# Nanobody variants against a Pedobacter DUF4174 domain-containing protein

The target is a DUF4174 domain-containing protein from Pedobacter, and the binder is a nanobody.

Target sequence: MPILSLLIFVFSFGCYPPQFRDYREVILLAPHKEDATYIRQLQVLKADEKGLAERDIKLSTYFFDEGLPKEQLKLITKPHTFTIILLGKDGGEKYRSHQISSLNTLYKIIDVMPMRRAEMGK

Starting nanobody, numbered sequentially along the chain: EVQLQASGGGLVQAGGSLRLSCAASGRTSSDRVYAWFRQAPGKEREFVTAINELFGSTSYTDSVKGRFTISRDNAKNTVYLEMNSLKPEDTAVYYCATVQVFGSKYLYRPELYDYWGQGTQVTVSS

Predicted starting complex, target first:
């Protein structure tokens, strides 16, 4: 029944192209900008600018001591705790951790996505 | 939540130089791209140059390579555009913009950028 309801709305206003983003998003949540885990995670990401750019990675950083925008409050599962989140081009959450994540971990998740495999031209 | 203030425009003779400034304030982080765009009368806003704050890498549209230089002063939270060997074709309103990304093949697209400054007019007379 939900598929049939979706088709009805798609034919009315759902003729817009799908709203896929031109980017994947890495979101970093941290207590403050001097947080040691945040700084180390940023250094990990700095090791491969080309690899991140090839995968169209947008970075979004939010600090609990500055307050998060209202739309970003939904991201909080552990307040005041370092968190890294990966969103796909569809805006869907693909990965979350409260520990530093390696580039290899992130790339393994990204590189098996159907849209990413198509981007690699294979 | 980021405010950008572009300044330094003016009238200059062909072959001359100008320096534009883009001062950033508000919620700024060390992982932003800052870019300059320009819009000539009757034309679309077009990409000129960008600097990646995190990596220090820069990119330029072909027509300005070797003549324009983008740089950043971390202490002043200000991005500069040094424009040398100016041509009448460089006449435009110049805008600075910013977005938080590691890098993107879409840096030339205005739609990528979250925050925009007011424009500053550059006029190059022949």
């Amino acid at each position: 029944m939900p598929i049939l309801s979706l088709l009805i709305f798609v034919f009315s206003f759902g003729c817009y192209p799908p709203q896929f983003r031109d980017y994947r998003e890495v979101i970093l949540l941290a207590p403050h900008k001097e947080d040691a885990t945040y700084i180390r995670q940023l250094q990990v990401l700095k090791a491969d600018e080309k690899g991140l750019a090839e995968r169209d990675i947008k970075l979004s950083t939010y600090f609990f001591d500055e307050g998060l925008p209202k739309e970003q409050l939904k991201l909080i599962t552990k307040p005041h705790t370092f968190t890294i989140i990966l969103l796909g081009k569809d805006g869907g959450e693909k990965y979350r951790s409260h520990q530093i994540s390696s580039l290899n971990t992130l790339y393994k998740i990204i590189d098996v996505m159907p849209m990413r495999r198509a981007e690699m031209g294979k | 939540e980021v405010q950008l203030q572009a300044s330094g425009g003016g009238l200059v003779q062909a072959g001359g130089s100008l320096r534009l400034s883009c001062a950033a304030s508000g919620r700024t982080s060390s992982d932003r791209v800052y870019a300059w765009f320009r819009q000539a009368p009757g034309k679309e806003r077009e990409f000129v140059t960008a600097i990646n704050e995190l990596f220090g890498s820069t990119s330029y549209t072909d027509s300005v390579k070797g003549r324009f230089t983008i740089s950043r002063d971390n202490a002043k939270n200000t991005v500069y555009l040094e424009m040398n060997s100016l041509k009448p074709e460089d006449t435009a309103v110049y805008y600075c913009a910013t977005v938080q990304v590691f890098g993107s093949k879409y840096l030339y697209r205005p739609e990528l950028y979250d925050y925009w400054g007011q424009g500053t007019q550059v006029t190059v007379s022949s």

All structures and binding outcomes reported here are computed by a structure prediction model; none has been measured in an assay.

## 1. R109K

The variant R109K changes one basic residue in CDR3 for another, and it ranks level with the baseline, which stays as it is. In the baseline, binder R109 forms a salt bridge with target D22. K109 keeps that salt bridge and also rests against D22. The likely reason for the even result is that both side chains are long and positively charged, so either can answer the acidic D22.

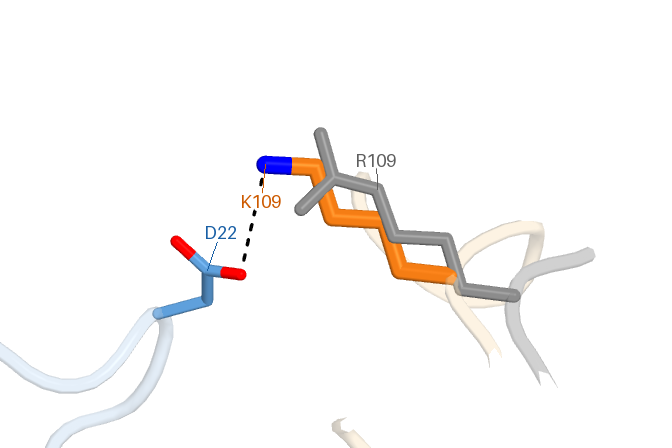
Close-up of R109K beside target D22, with the old side chain in gray, the new one in orange and the target residue in blue. These views use one predicted model apiece and draw its polar contacts as dashes; the description keeps to bonds found in a majority of the models.

## 2. N52Q + F55I

This variant joins two CDR2 changes, N52Q and F55I, and scores below the baseline, which is kept. Binder N52 has only a marginal contact with target E49, whereas F55 lies against K46 and E49 on a target helix. The model does not place the variant with confidence, so its new contacts cannot be read. Isoleucine is smaller than phenylalanine and lacks its aromatic ring, which may cost cover over K46 and E49. Because N52Q is present too, the drop cannot be assigned to either change.

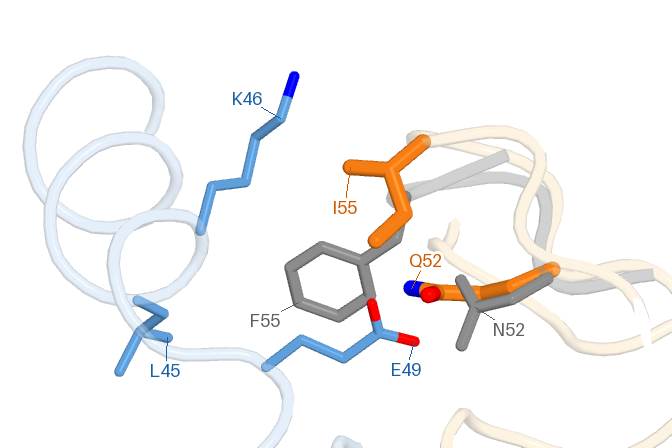
Close-up of N52Q and F55I, laid onto the earlier design's pose, with target L45, K46 and E49.

## 3. D31N + F55R

Here D31N in CDR1 is paired with F55R in CDR2, and predicted affinity shows no clear shift from the baseline, which remains in place. Binder D31 touches target L59 and hydrogen-bonds to T61; F55 covers K46 and E49. D31N removes a negative charge, while F55R swaps an aromatic ring for a positive charge that could suit E49 but not K46. The model gives no dependable placement for the variant, so the contacts do not explain why the pair holds level.

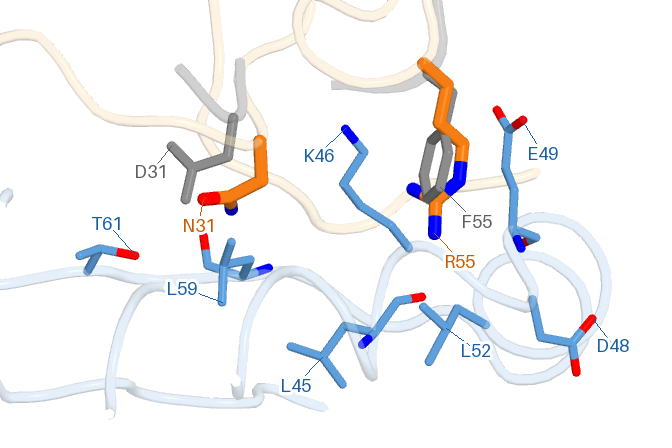
Close-up of D31N and F55R, laid onto the earlier design's pose, with target residues including K46, E49, L59 and T61.

## 4. K105Y

K105Y, a single change in CDR3, ranks worse than the baseline, and the baseline is unchanged. The lysine packs against target D56 and forms a salt bridge with it. Tyrosine is bulky and can hydrogen-bond, but it carries no positive charge to pair with an aspartate. Loss of that charge pairing is the probable cause, though the variant's own pose is too uncertain to show what Y105 does instead.

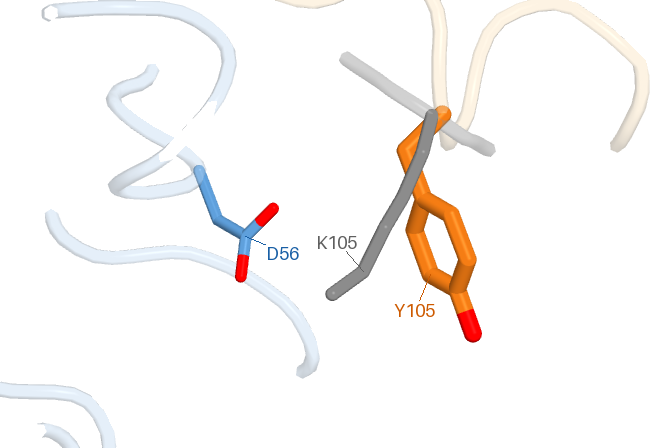
Close-up of K105Y beside target D56.

## 5. R27H + F102W

R27H in CDR1 and F102W in CDR3 together leave the modelled interaction about as strong as before, and the baseline carries on unaltered. Binder R27 packs on target E66 and forms a salt bridge with it; H27 has no lasting contact. At the other site, F102 sits against L45, L52 and L59 and shares a backbone-to-backbone hydrogen bond with I57. W102 keeps all of this and adds packing on I57. The larger aromatic surface may offset the lost charge pairing, but the two effects are not separated here.

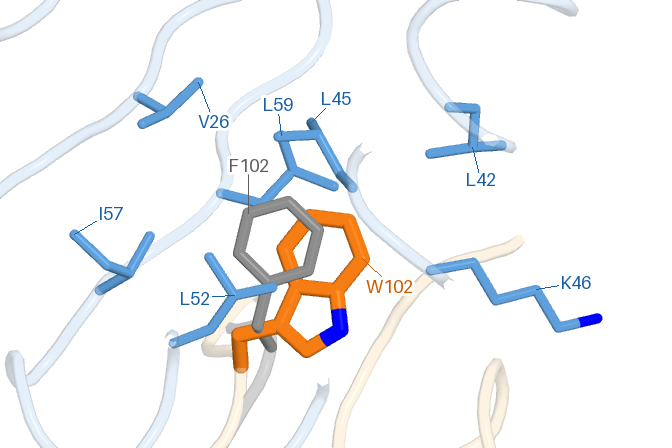
Close-up of F102W with target residues including L45, L52, I57 and L59.

## 6. V101P + L112E

Two CDR3 changes, V101P and L112E, make up this variant, which scores below the baseline and is not carried forward. Binder V101 packs on target K58, while L112 has no settled contact with the target. Proline restricts the backbone, and glutamate puts a negative charge where a greasy side chain was. Either could matter, but the model offers no reliable pose for the variant, and the contacts do not show which change is responsible.

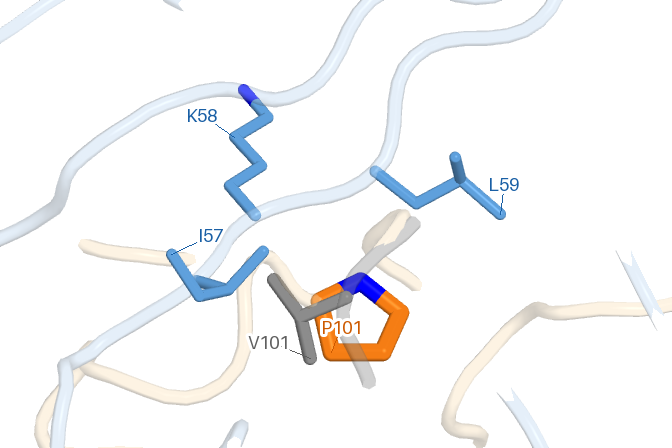
Close-up of V101P, laid onto the earlier design's pose, with target I57, K58 and L59.

## 7. S29W + V101P

With S29W in CDR1 and V101P in CDR3, predicted affinity rises by a large margin, and this variant becomes the baseline. Binder S29 has no steady contact at the start; W29 packs on target E66. V101 gives up its packing on K58, and P101 takes up a backbone-to-backbone hydrogen bond with L59, a bond that Q100 held before.

Elsewhere, F55 now reaches L52, and F102 gains Y23 and K58. In exchange, D31 and Q100 lose their packing on L59. Tryptophan's large aromatic surface plausibly helps where serine offered little, but the gain belongs to the pair. It also shows that P101 is acceptable in at least one setting, so proline alone need not account for the previous result.

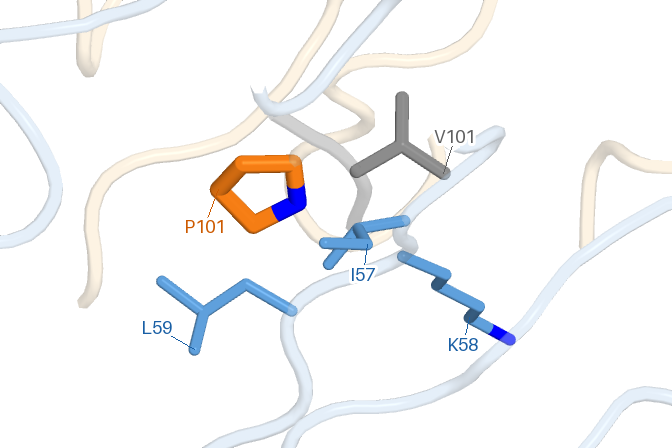
Close-up of V101P with target I57, K58 and L59.

## 8. Q100G + S104G

Both changes, Q100G and S104G, put glycine into CDR3, and the variant ranks worse than the new baseline, which stays. Binder Q100 packs on target S60, hydrogen-bonds to it, and also bonds to the backbone of T61. G100 retains only a slight contact with L59. At position 104, the faint contact with A53 is the same before and after.

Small gains appear as T28 packs on F63 and P101 on L59. Glycine has no side chain to replace glutamine's polar contacts, which probably accounts for much of the loss, although S104G is not tested apart.

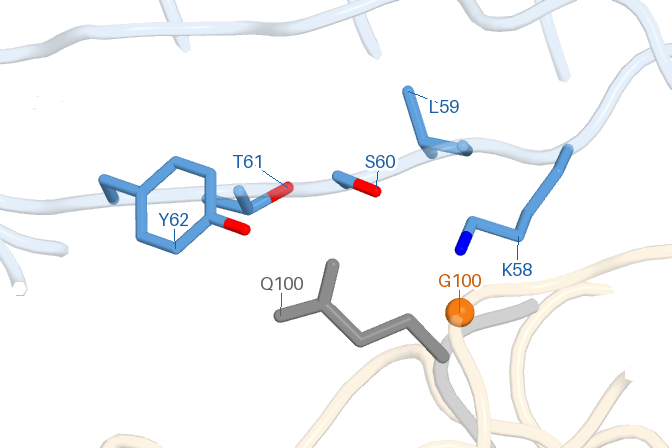
Close-up of Q100G with target K58, L59, S60, T61 and Y62.

## 9. N52D + L54I

N52D and L54I sit close together in CDR2, and with both in place the modelled interaction gets weaker; the baseline is retained. Binder N52 only grazes target E49, and D52 brings a second negative charge near it. L54 packs on L42 and K46. I54 keeps L42 and makes a backbone hydrogen bond to K46, but no longer packs on that lysine. Repulsion between D52 and E49 is a reasonable suspect, yet the change at 54 could contribute as much.

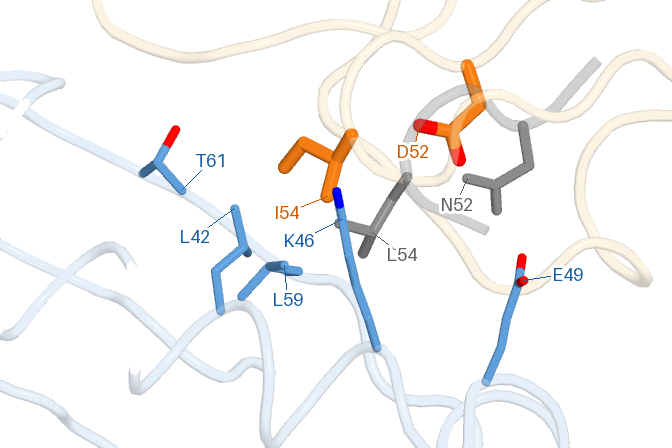
Close-up of N52D and L54I with target residues including L42, K46 and E49.

## 10. R27N + F55H

The variant combining R27N in CDR1 with F55H in CDR2 falls far below the baseline, which is kept. Binder R27 pairs with target E66 through a salt bridge and a hydrogen bond to its backbone. F55 packs on K46, E49 and L52. Asparagine is shorter and uncharged, and histidine is smaller and more polar than phenylalanine, so both anchors are plausibly weakened. No trustworthy pose is available for the variant, and the size of each contribution stays unknown.

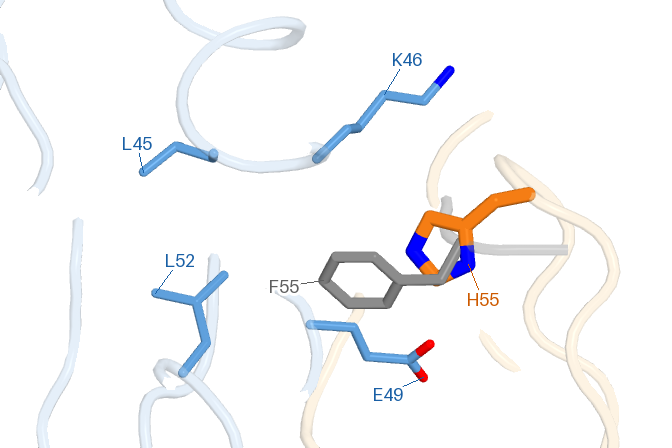
Close-up of F55H, laid onto the earlier design's pose, with target L45, K46, E49 and L52.

## 11. G103L + R109K

G103L and R109K, both in CDR3, give a variant that ranks better, and it becomes the baseline. Binder G103 offers target I57 only a backbone-to-backbone hydrogen bond. L103 keeps that bond and adds packing on E49, L52 and A53. K109 holds the same contacts with D22 that R109 had.

S104 also gains a hydrogen bond to D56, while F55 loses L52 and K105 loses its salt bridge with D56. The new greasy side chain is the likelier source of the gain, since R109K alone made no difference in the starting design.

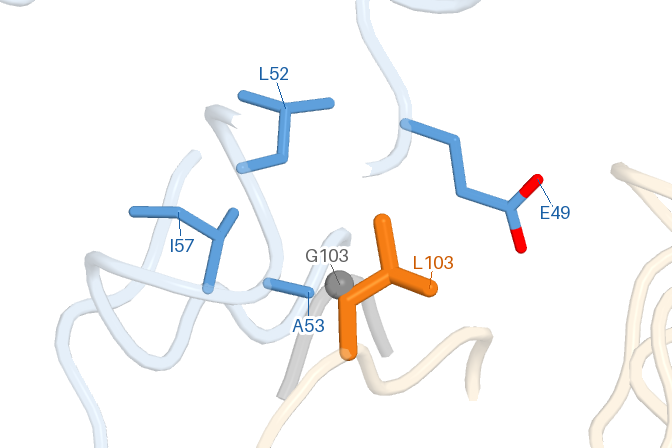
Close-up of G103L with target E49, L52, A53 and I57.

## 12. L54I + S104G

Predicted affinity falls when L54I in CDR2 is joined to S104G in CDR3, so the baseline does not move. I54 keeps the packing of L54 on target L42 and K46, and adds L59 and a backbone hydrogen bond to K46. S104, in contrast, hydrogen-bonds to D56 and packs on it, and G104 keeps only light touches on D56 and A53.

F55 regains L52, Q100 reaches K58 and F102 reaches I57, so the tally of contacts is not poor. Loss of the serine's polar side chain may explain the drop, but L54I remains a second candidate.

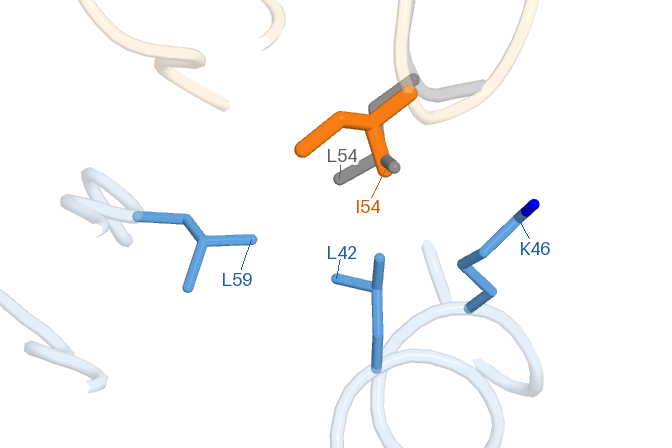
Close-up of L54I with target L42, K46 and L59.

## 13. L112I

L112I, alone in CDR3, scores above the baseline and replaces it. Both the old leucine and the new isoleucine pack on target Y23, and no other contact is seen to change. The two side chains are equally greasy and equal in size, differing only in where they branch. The contacts therefore give no clear reason for the improvement.

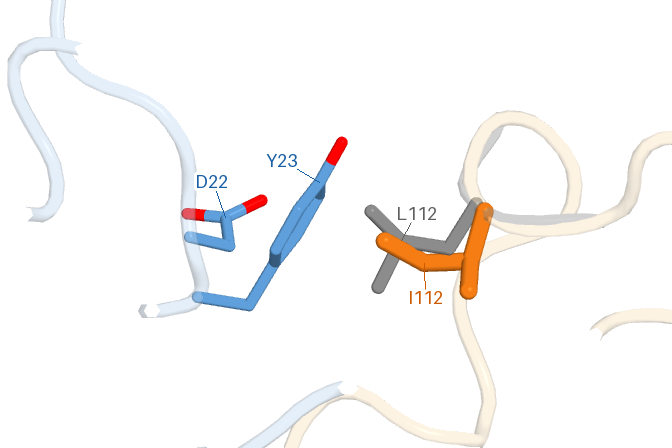
Close-up of L112I with target D22 and Y23.

## 14. L54I

Tested by itself, L54I ranks far worse than the baseline, which stands. Binder L54 packs on target L42 and K46. I54 keeps L42, turns to L59, and makes a backbone hydrogen bond to K46 in place of packing on it. Nearby, Q100 picks up hydrogen bonds to S60 and Y62 but loses the one to the backbone of T61.

Lost cover over K46 may be part of the cause, though the contacts gained make the size of the drop hard to explain. The result does isolate the change: on this baseline, isoleucine at 54 is costly on its own.

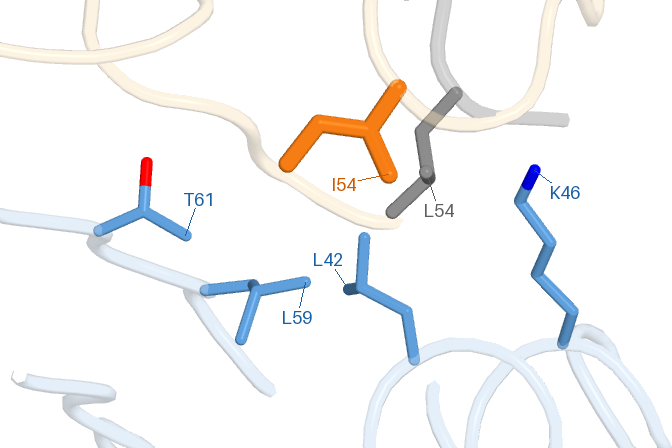
Close-up of L54I with target L42, K46, L59 and T61.

## 15. T28G + F102S

T28G in CDR1 and F102S in CDR3 together weaken the modelled interaction severely, and the baseline is left as it was. Binder T28 makes only a marginal contact with target E66, but F102 packs on Y23 and K58. Serine is small and polar and cannot replace that aromatic surface, which makes F102S the likelier cause. The variant has no well-defined pose to confirm this, and T28G is not tested separately.

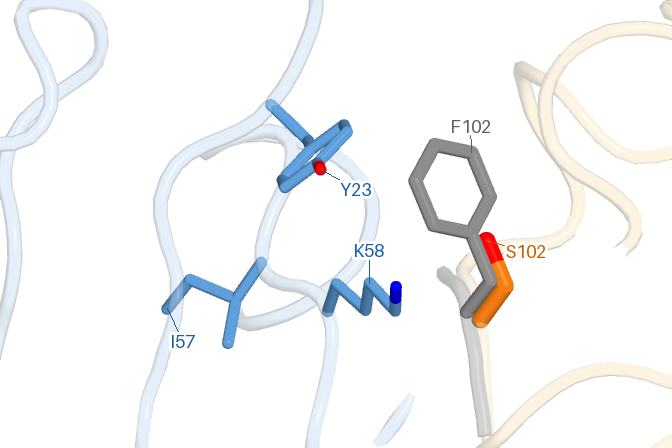
Close-up of F102S with target Y23, I57 and K58.

## Final design

The best design is the L112I variant. It carries S29W, V101P, G103L, R109K and L112I, and it ranks far better than the starting nanobody.

Final nanobody sequence: EVQLQASGGGLVQAGGSLRLSCAASGRTWSDRVYAWFRQAPGKEREFVTAINELFGSTSYTDSVKGRFTISRDNAKNTVYLEMNSLKPEDTAVYYCATVQPFLSKYLYKPEIYDYWGQGTQVTVSS

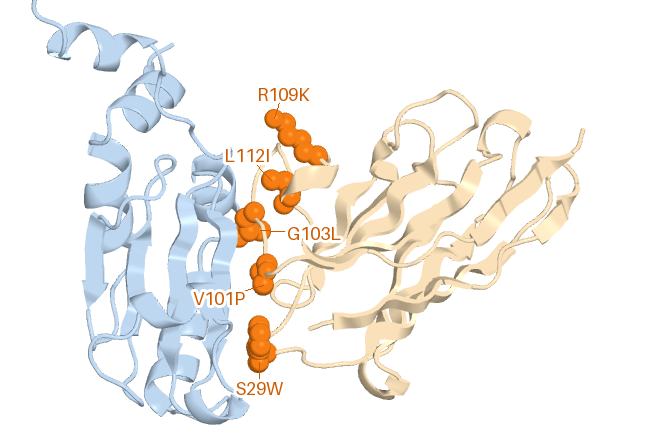
The whole final complex, with the target in pale blue, the binder in pale orange and the side chains that differ from the start as orange spheres.

## What this target wants from a binder

The predictions favor greasy and aromatic side chains across the middle of the site. L54 should stay leucine: isoleucine ranks worse in every variant that has it, including the one where it stands alone. An aromatic residue suits position 102, where tryptophan holds level beside R27H and serine accompanies a large loss. Phenylalanine is the safest choice at 55, although arginine beside D31N costs nothing clear. Leucine at 103 and tryptophan at 29 both arrive with gains, each in company with another change. Isoleucine at 112 improves on leucine, for reasons the contacts do not show.

Around this core, charge and polarity should match the target. Either basic residue serves at 109, facing D22. Lysine at 105 is preferred over tyrosine in the starting design, even though its salt bridge with D56 is absent later. R27 pairs with E66, but its worth is uncertain, because its replacements give mixed results and never appear alone. Q100 and S104 supply polar contacts, and glycine at either appears only in variants that rank worse.

What to avoid, on these predictions, is added negative charge near E49, glycine where a side chain is doing work, and small or polar replacements for the aromatic residue at 102. The evidence on charge near E49 comes from a paired variant, so it is a caution more than a rule.